# A minibinder against a Myxococcota YbjN domain protein

A loop methionine, with a histidine beside it, marks this site on a YbjN domain-containing protein from Myxococcota. Nearby runs a helix that mixes acidic, nonpolar and basic side chains. All structures and changes in binding described here come from computation, not experiment.

Target: MPRTAEDVETYLLQLDRRFENDAGTYLVSGGPDAPPIAIRIDPPIVAVRVSIGPVPGDDAHQTKLFRRLLEYNATDLMHASYGIEAGTVVLSAALELENLDMNELEAILSDIDLALARHVPVLHDLALS

Starting binder, 63 residues: MSYFYFSPELIDKAMKLMRLYKKQGKGEEFLKILRQLVKYKDDPEMVEILEKLIDELIKEAEQ

Predicted complex (target, then binder):
């Protein structure tokens, strides 16, 4: 069954997620100190993205950080993955819009929530230490 | 920074179960458990039940 941006918004409401629509991007709140989860509907996909923080400028911190990101991708995520976009560490996932249901969106959001809770303090320390 | 609804201990347990289930090809089973935790996040009695279930599943998966 075809899905639209309105269906995604309805799912967010049904999941009791707070969000704002900022120029076609849904910014979903995770908590008081959590980075927002950005959801963009760009048919045929739904892009889910969280900005974690800047890549450090020096090679030593980059090496520790990138190794840890690759390790997390292999062990600690079901649907999302870490990557680098324009000098920023991001956690992202892509979903097919067609036939997307609430359970699939909930699973992605939950995977991200758990990852952020476990990983962000470690990643921030690696980038600064 | 705290980003999640649950205690650090429960978060560690949930992540441990995910790692075990992922190695065993049981990712979808883990996601079902995670969805239940999130569904009942405001129900402390249900969260306690789910935490005990996670403890048992970890023991089972480590055998």

Each trial makes substitutions in the best design so far and is compared with it.

## The second helix and the N-terminal loop

Trial 1 puts arginine in place of Lys39, on the binder's second helix, and is predicted to boost binding. The starting design has no reliable placement on the target, whereas this one docks with Arg39 in a salt bridge to target Glu106. Both side chains are positive, so arginine's longer reach and broader hydrogen-bonding group may make the difference. The substitution is carried forward.

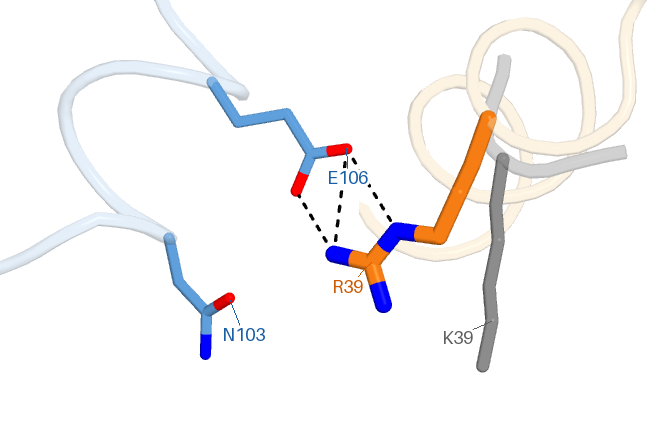
Arginine (orange) in place of Lys39 (gray), with target Asn103 and Glu106 in blue. Dashes in these pictures mark polar contacts in a single prediction; the text goes by what most predictions agree on, which may be fewer bonds.

Trial 2 combines lysine in place of both Tyr3 and Arg39, aspartate in place of Phe4 and asparagine in place of Glu28. Predicted binding is far weaker, and the placement becomes uncertain. The two loop rings had packed against target residues including Ala34, Leu114 and Ala117, which probably suit charged groups poorly. Undoing Arg39 may also contribute.

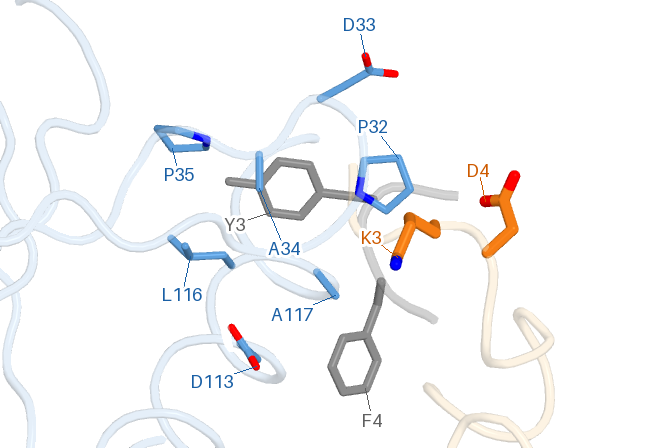
Lysine in place of Tyr3 and aspartate in place of Phe4, overlaid on the earlier pose near target Ala34 and Ala117.

Trial 3 brings asparagine in place of Phe4, methionine in place of Arg19, lysine in place of Glu28 and proline in place of Arg35. It is far inferior by the score. Binder Arg19 and Arg35 had formed salt bridges with target Asp76 and Glu106, respectively. Neither replacement can do so, and proline may also distort the second helix.

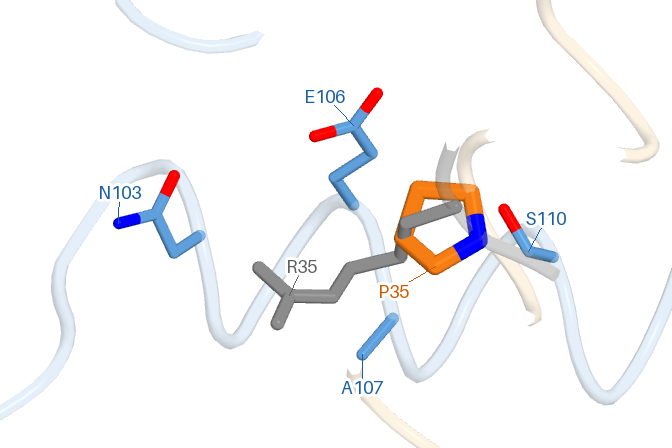
Proline in place of Arg35, beside target Asn103, Glu106 and Ala107.

## Around the target's Met78 loop

In trial 4, tryptophan in place of Leu31 is predicted to diminish binding greatly. This second-helix leucine rests against target Met78 and His79, while the variant finds no dependable position. The large, rigid indole probably does not fit there.

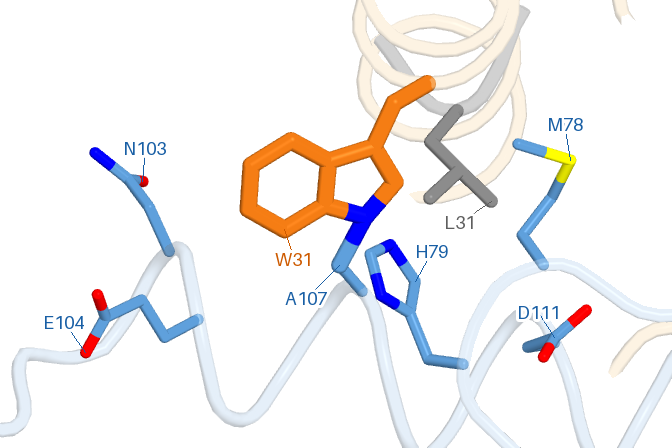
Tryptophan in place of Leu31, near target Met78, His79 and Ala107.

With asparagine in place of Lys22, trial 5 has much weaker predicted binding. From the binder's first helix, the lysine hydrogen-bonds to the backbone of target Ala74 and Leu77 and lies against Met78. Asparagine is likely too short to do the same, and no clear docking remains.

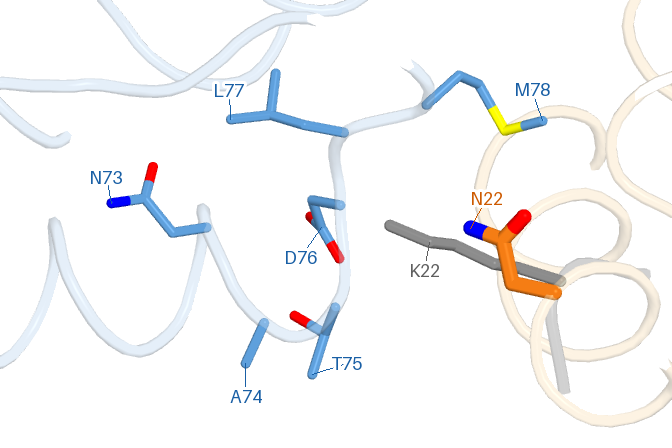
Asparagine in place of Lys22, facing target Ala74, Leu77 and Met78.

Trial 6 puts tryptophan in place of Asp12, serine in place of both Lys22 and Leu34, and asparagine in place of Arg39. The set is predicted to weaken binding sharply. Besides shortening binder position 22, it removes the salt-bridge partners of target Arg118 and Glu106, and a leucine covering target Ser110 and Leu114. These losses cannot be weighed separately.

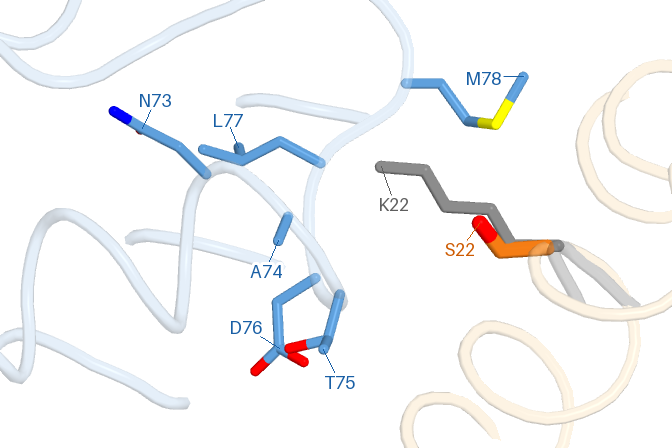
Serine in place of Lys22, overlaid on the earlier pose near target Ala74 and Leu77.

Trial 7 has leucine in place of Met1, tryptophan in place of Met18, lysine in place of Arg19 and histidine in place of Arg39. By the score, it is greatly inferior. Binder Met18 had nestled against target Asp76 and Leu77, where tryptophan may be too bulky. Histidine, short and mostly neutral, is also an unlikely salt-bridge partner for target Glu106.

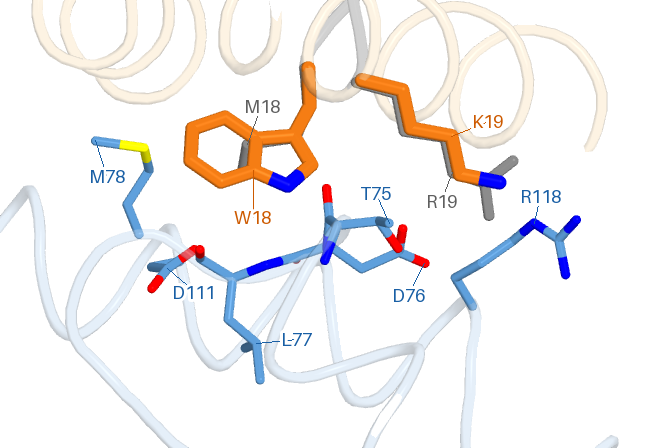
Tryptophan in place of Met18 and lysine in place of Arg19, overlaid on the earlier pose near target Thr75, Asp76 and Leu77.

## The binder's loop and the start of its second helix

Trial 8 introduces arginine in place of both Tyr3 and Glu28, methionine in place of Gly27 and tyrosine in place of Phe30. Predicted binding is far weaker. Binder Glu28 had hydrogen-bonded to target His79, and binder Phe30 had met target Leu114. A reversed charge, added bulk or polar groups on nonpolar surfaces could each explain the unsettled docking.

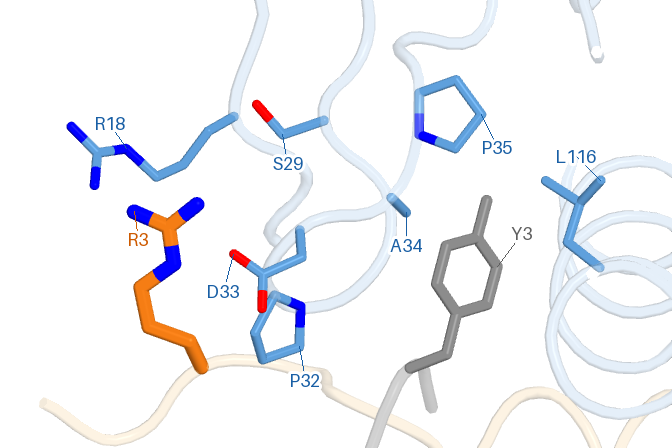
Arginine in place of Tyr3, overlaid on the earlier pose near target Asp33, Pro35 and Leu116.

Trial 9 uses alanine in place of Tyr5, methionine in place of Arg19, arginine in place of Glu28 and lysine in place of Arg39. It is predicted to diminish binding severely. The old side chains had engaged target Gly31, Asp76, His79 and Glu106, respectively. Trial 1 makes the return to lysine a likely part of the cost.

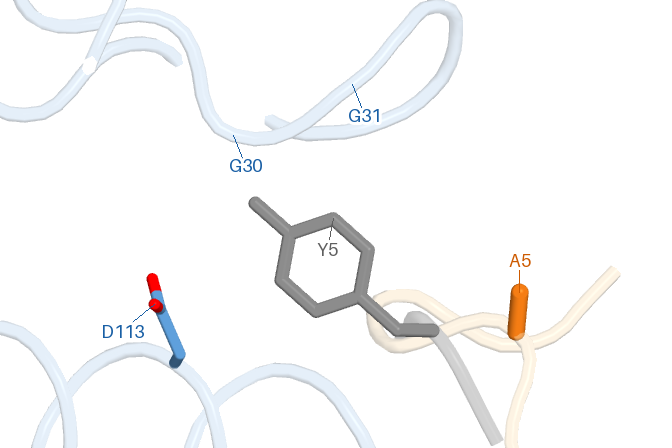
Alanine in place of Tyr5, with target Gly30, Gly31 and Asp113.

In trial 10, isoleucine in place of Gly27 is predicted to weaken binding. The glycine only grazes target Met78, yet the variant cannot be placed reliably. A branched side chain may crowd that loop or disturb the binder's helix, but the contacts do not settle which.

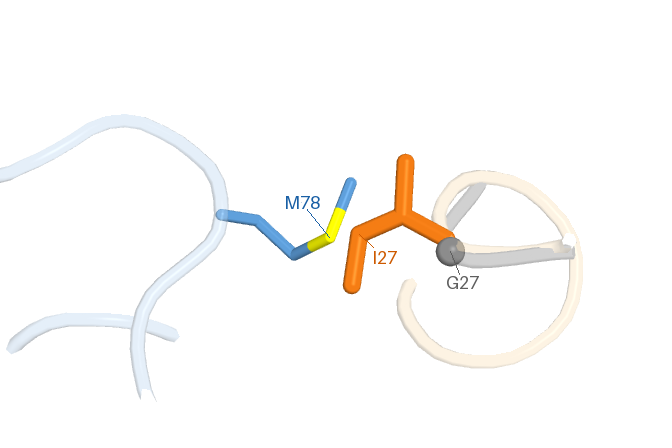
Isoleucine in place of Gly27, overlaid on the earlier pose beside target Met78.

Trial 11, phenylalanine in place of Tyr3, leaves predicted binding about the same. The ring still meets target Asp33, Ala34, Ala117 and Val120 but loses Pro35 and Leu116, while binder Met1 settles against target Asp33. The hydroxyl therefore seems dispensable. The trial 1 design remains the best design so far.

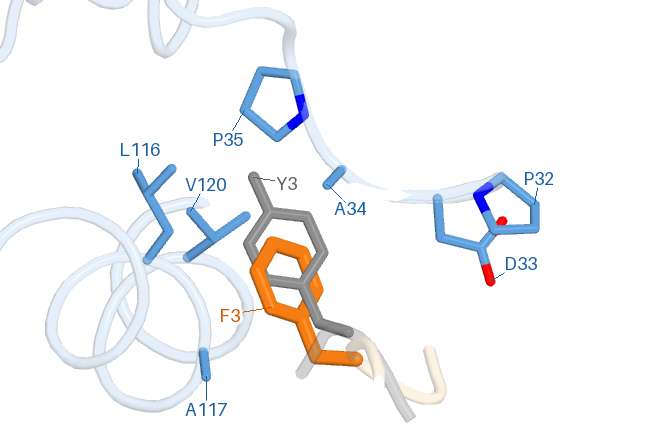
Phenylalanine in place of Tyr3, among target Asp33, Ala34, Ala117 and Val120.

## The first helix against target Leu114 to Arg118

Trial 12 puts tyrosine in place of Ile11 and is far inferior by the score. The isoleucine fits against target Ala117 and Arg118, whereas the variant has no clear bound position. Either the ring's size or its hydroxyl could be responsible.

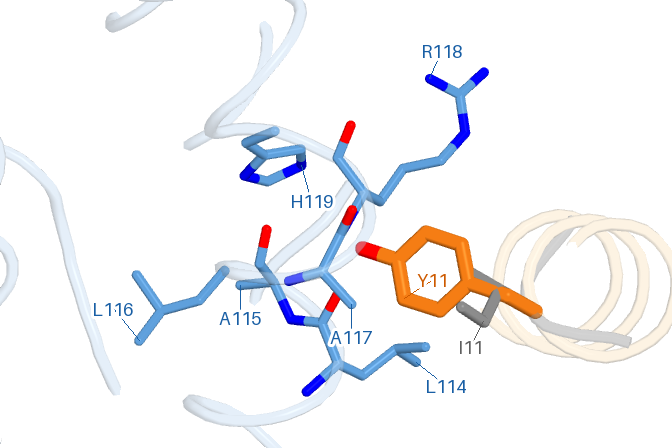
Tyrosine in place of Ile11, overlaid on the earlier pose near target Ala117 and Arg118.

In trial 13, phenylalanine in place of Ile11 also gives much weaker predicted binding. Docking is uncertain even without the hydroxyl, which suggests that the space beside target Ala117 does not suit an aromatic ring.

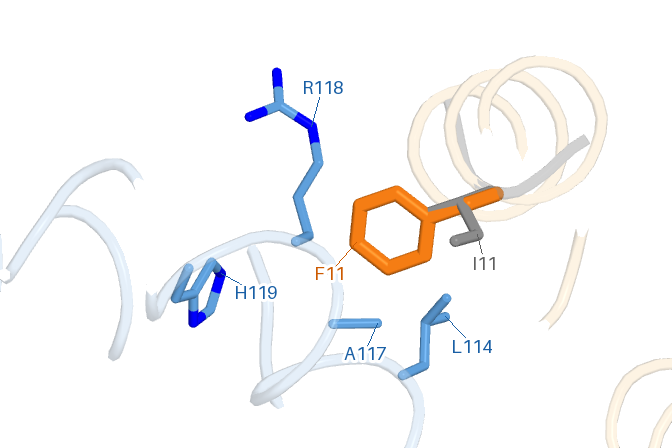
Phenylalanine in place of Ile11, overlaid on the earlier pose near target Leu114, Ala117 and Arg118.

Trial 14, glutamate in place of Met15, is predicted to weaken binding greatly. The methionine lies among target Asp76, Leu114 and Arg118. Glutamate could in principle pair with that arginine, but no convincing complex emerges. Burying a negative charge beside a leucine and an aspartate probably costs too much.

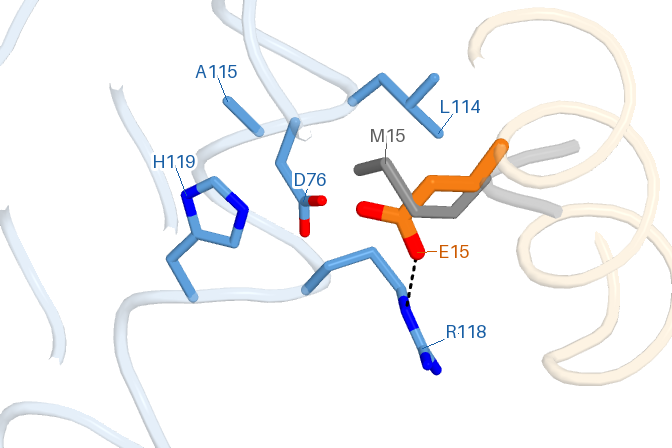
Glutamate in place of Met15, among target Asp76, Leu114 and Arg118.

## Along the target helix and the Pro32 loop

Trial 15 combines isoleucine in place of Glu28, aspartate in place of Phe30, proline in place of Arg35 and valine in place of Arg39. Predicted binding is far weaker. Target Glu106 loses its arginine partners, and the ring against target Leu114 gives way to a charge. Proline may compound this by bending the binder's helix.

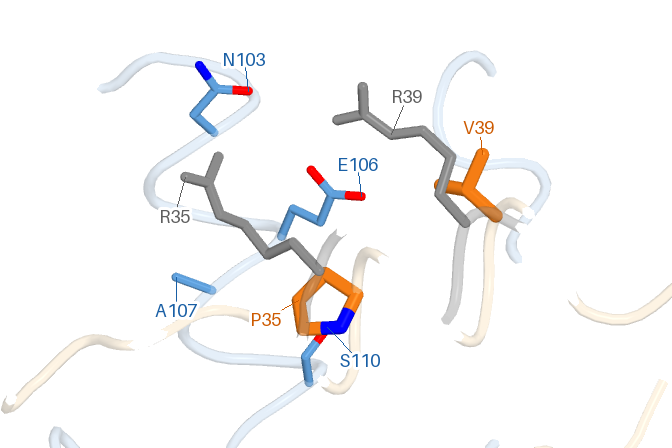
Proline in place of Arg35 and valine in place of Arg39, overlaid on the earlier pose near target Asn103 and Glu106.

Trial 16 puts lysine in place of each of Ser2, Tyr3, Phe4 and Arg39, and is predicted to diminish binding sharply. Although target Asp33 and Asp113 lie close to the binder's loop, the added charge yields no settled docking. It apparently cannot make up for the lost ring packing and the loss of Arg39.

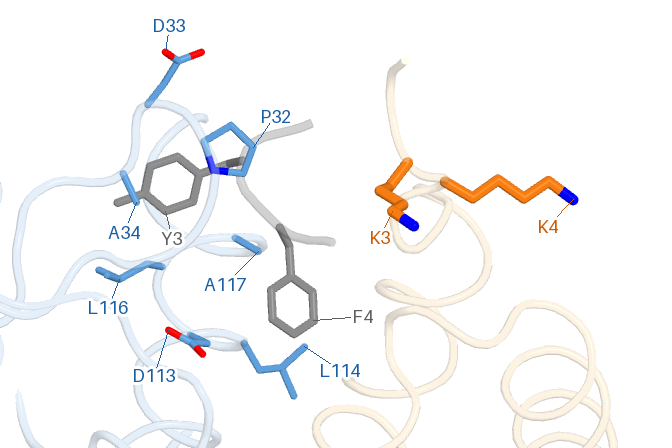
Lysine in place of Tyr3 and Phe4, overlaid on the earlier pose near target Asp33, Asp113 and Ala117.

Trial 17 brings leucine in place of Tyr3, tyrosine in place of Phe4, methionine in place of Leu31 and asparagine in place of Tyr40. It is predicted to strengthen binding greatly, and all four substitutions are carried forward.

The binder's loop rearranges. Leu3 takes over target Asp113 and Leu114 from the old Phe4, while Tyr4 moves onto target Gly31 and Pro32. Binder Met1 gains a backbone-to-backbone hydrogen bond with target Pro32, and binder Ser2 now meets target Asp113 and Leu116. On the second helix, flexible Met31 keeps target Met78 and trades His79 for Ala107 and Asp111. Binder Asn40, like the tyrosine before it, makes no lasting target contact.

In exchange, binder Tyr5 and Ala14 lose their packing against target Gly31 and Leu114, and binder Arg35 loses its hydrogen bond to target Asn103. A better-seated loop and methionine's reach are plausible causes of the gain, but neither is tested alone.

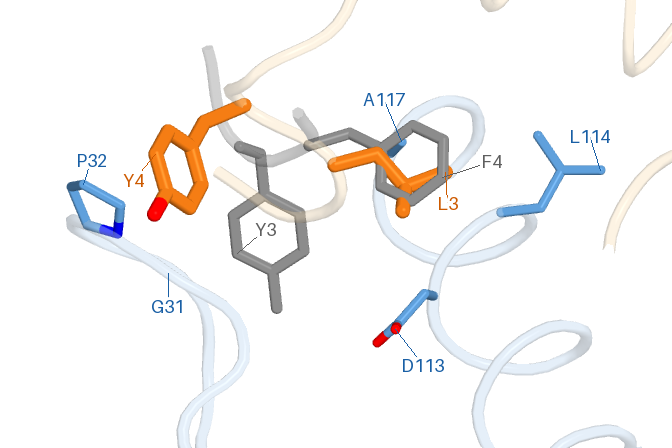
Leucine in place of Tyr3 and tyrosine in place of Phe4, with the old binder overlaid on the new pose near target Gly31, Pro32, Asp113 and Leu114.

Trial 18 puts tyrosine in place of Met1, alanine in place of Asp12, glutamate in place of Ala14 and leucine in place of Gly27. By the score, it is far inferior to the best design so far. Alanine cannot keep the salt bridge to target Arg118, and larger side chains occupy positions that had only brushed target Leu114 and Met78. Any of these, or a disturbed backbone bond to target Pro32, could leave the docking uncertain.

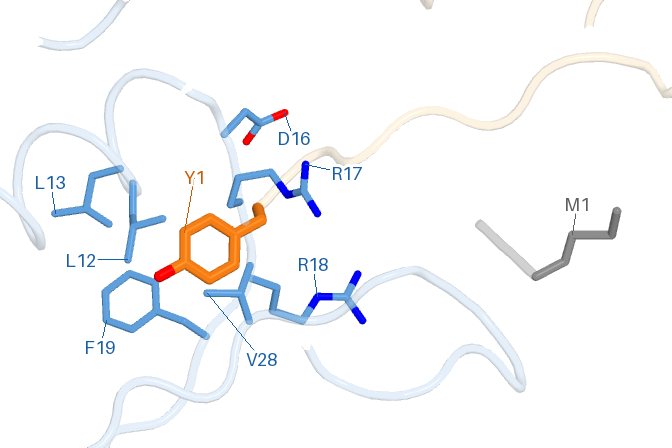
Tyrosine in place of Met1, overlaid on the earlier pose near target Asp16, Arg18 and Phe19.

## The whole interface

The best design overall comes from trial 17 and includes Arg39 from trial 1. Its predicted binding is far stronger than the starting design's, and its interface is modelled with confidence.

Final binder: MSLYYFSPELIDKAMKLMRLYKKQGKGEEFMKILRQLVRNKDDPEMVEILEKLIDELIKEAEQ

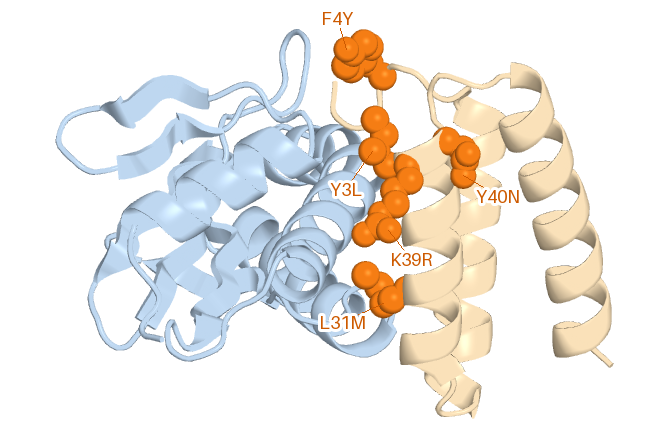
The final complex, with the target pale blue, the binder pale orange and side chains that differ from the start as orange spheres.

The predictions favor a nonpolar center, with binder Leu3, Ile11, Met15, Phe30 and Leu34 gathered around target Leu114. Beside it, binder Met31 lies against target Met78, and an uncharged N-terminal loop sets Tyr4 against target Gly31 and Pro32.

Around that center they favor matched polar groups: binder Arg35 and Arg39 for target Glu106, binder Arg19 for target Asp76, binder Asp12 for target Arg118, and the long binder Lys22 for the backbone of target Asn73, Ala74 and Leu77. Of these, only Arg39 and Lys22 are supported by single substitutions.

On the binder, the predictions disfavor aromatic rings at position 11, a negative charge at 15, a short side chain at 22, isoleucine at 27 and tryptophan at 31. Charges at positions 3 and 4 and proline at 35 also look worth avoiding, though that evidence comes only from combined substitutions.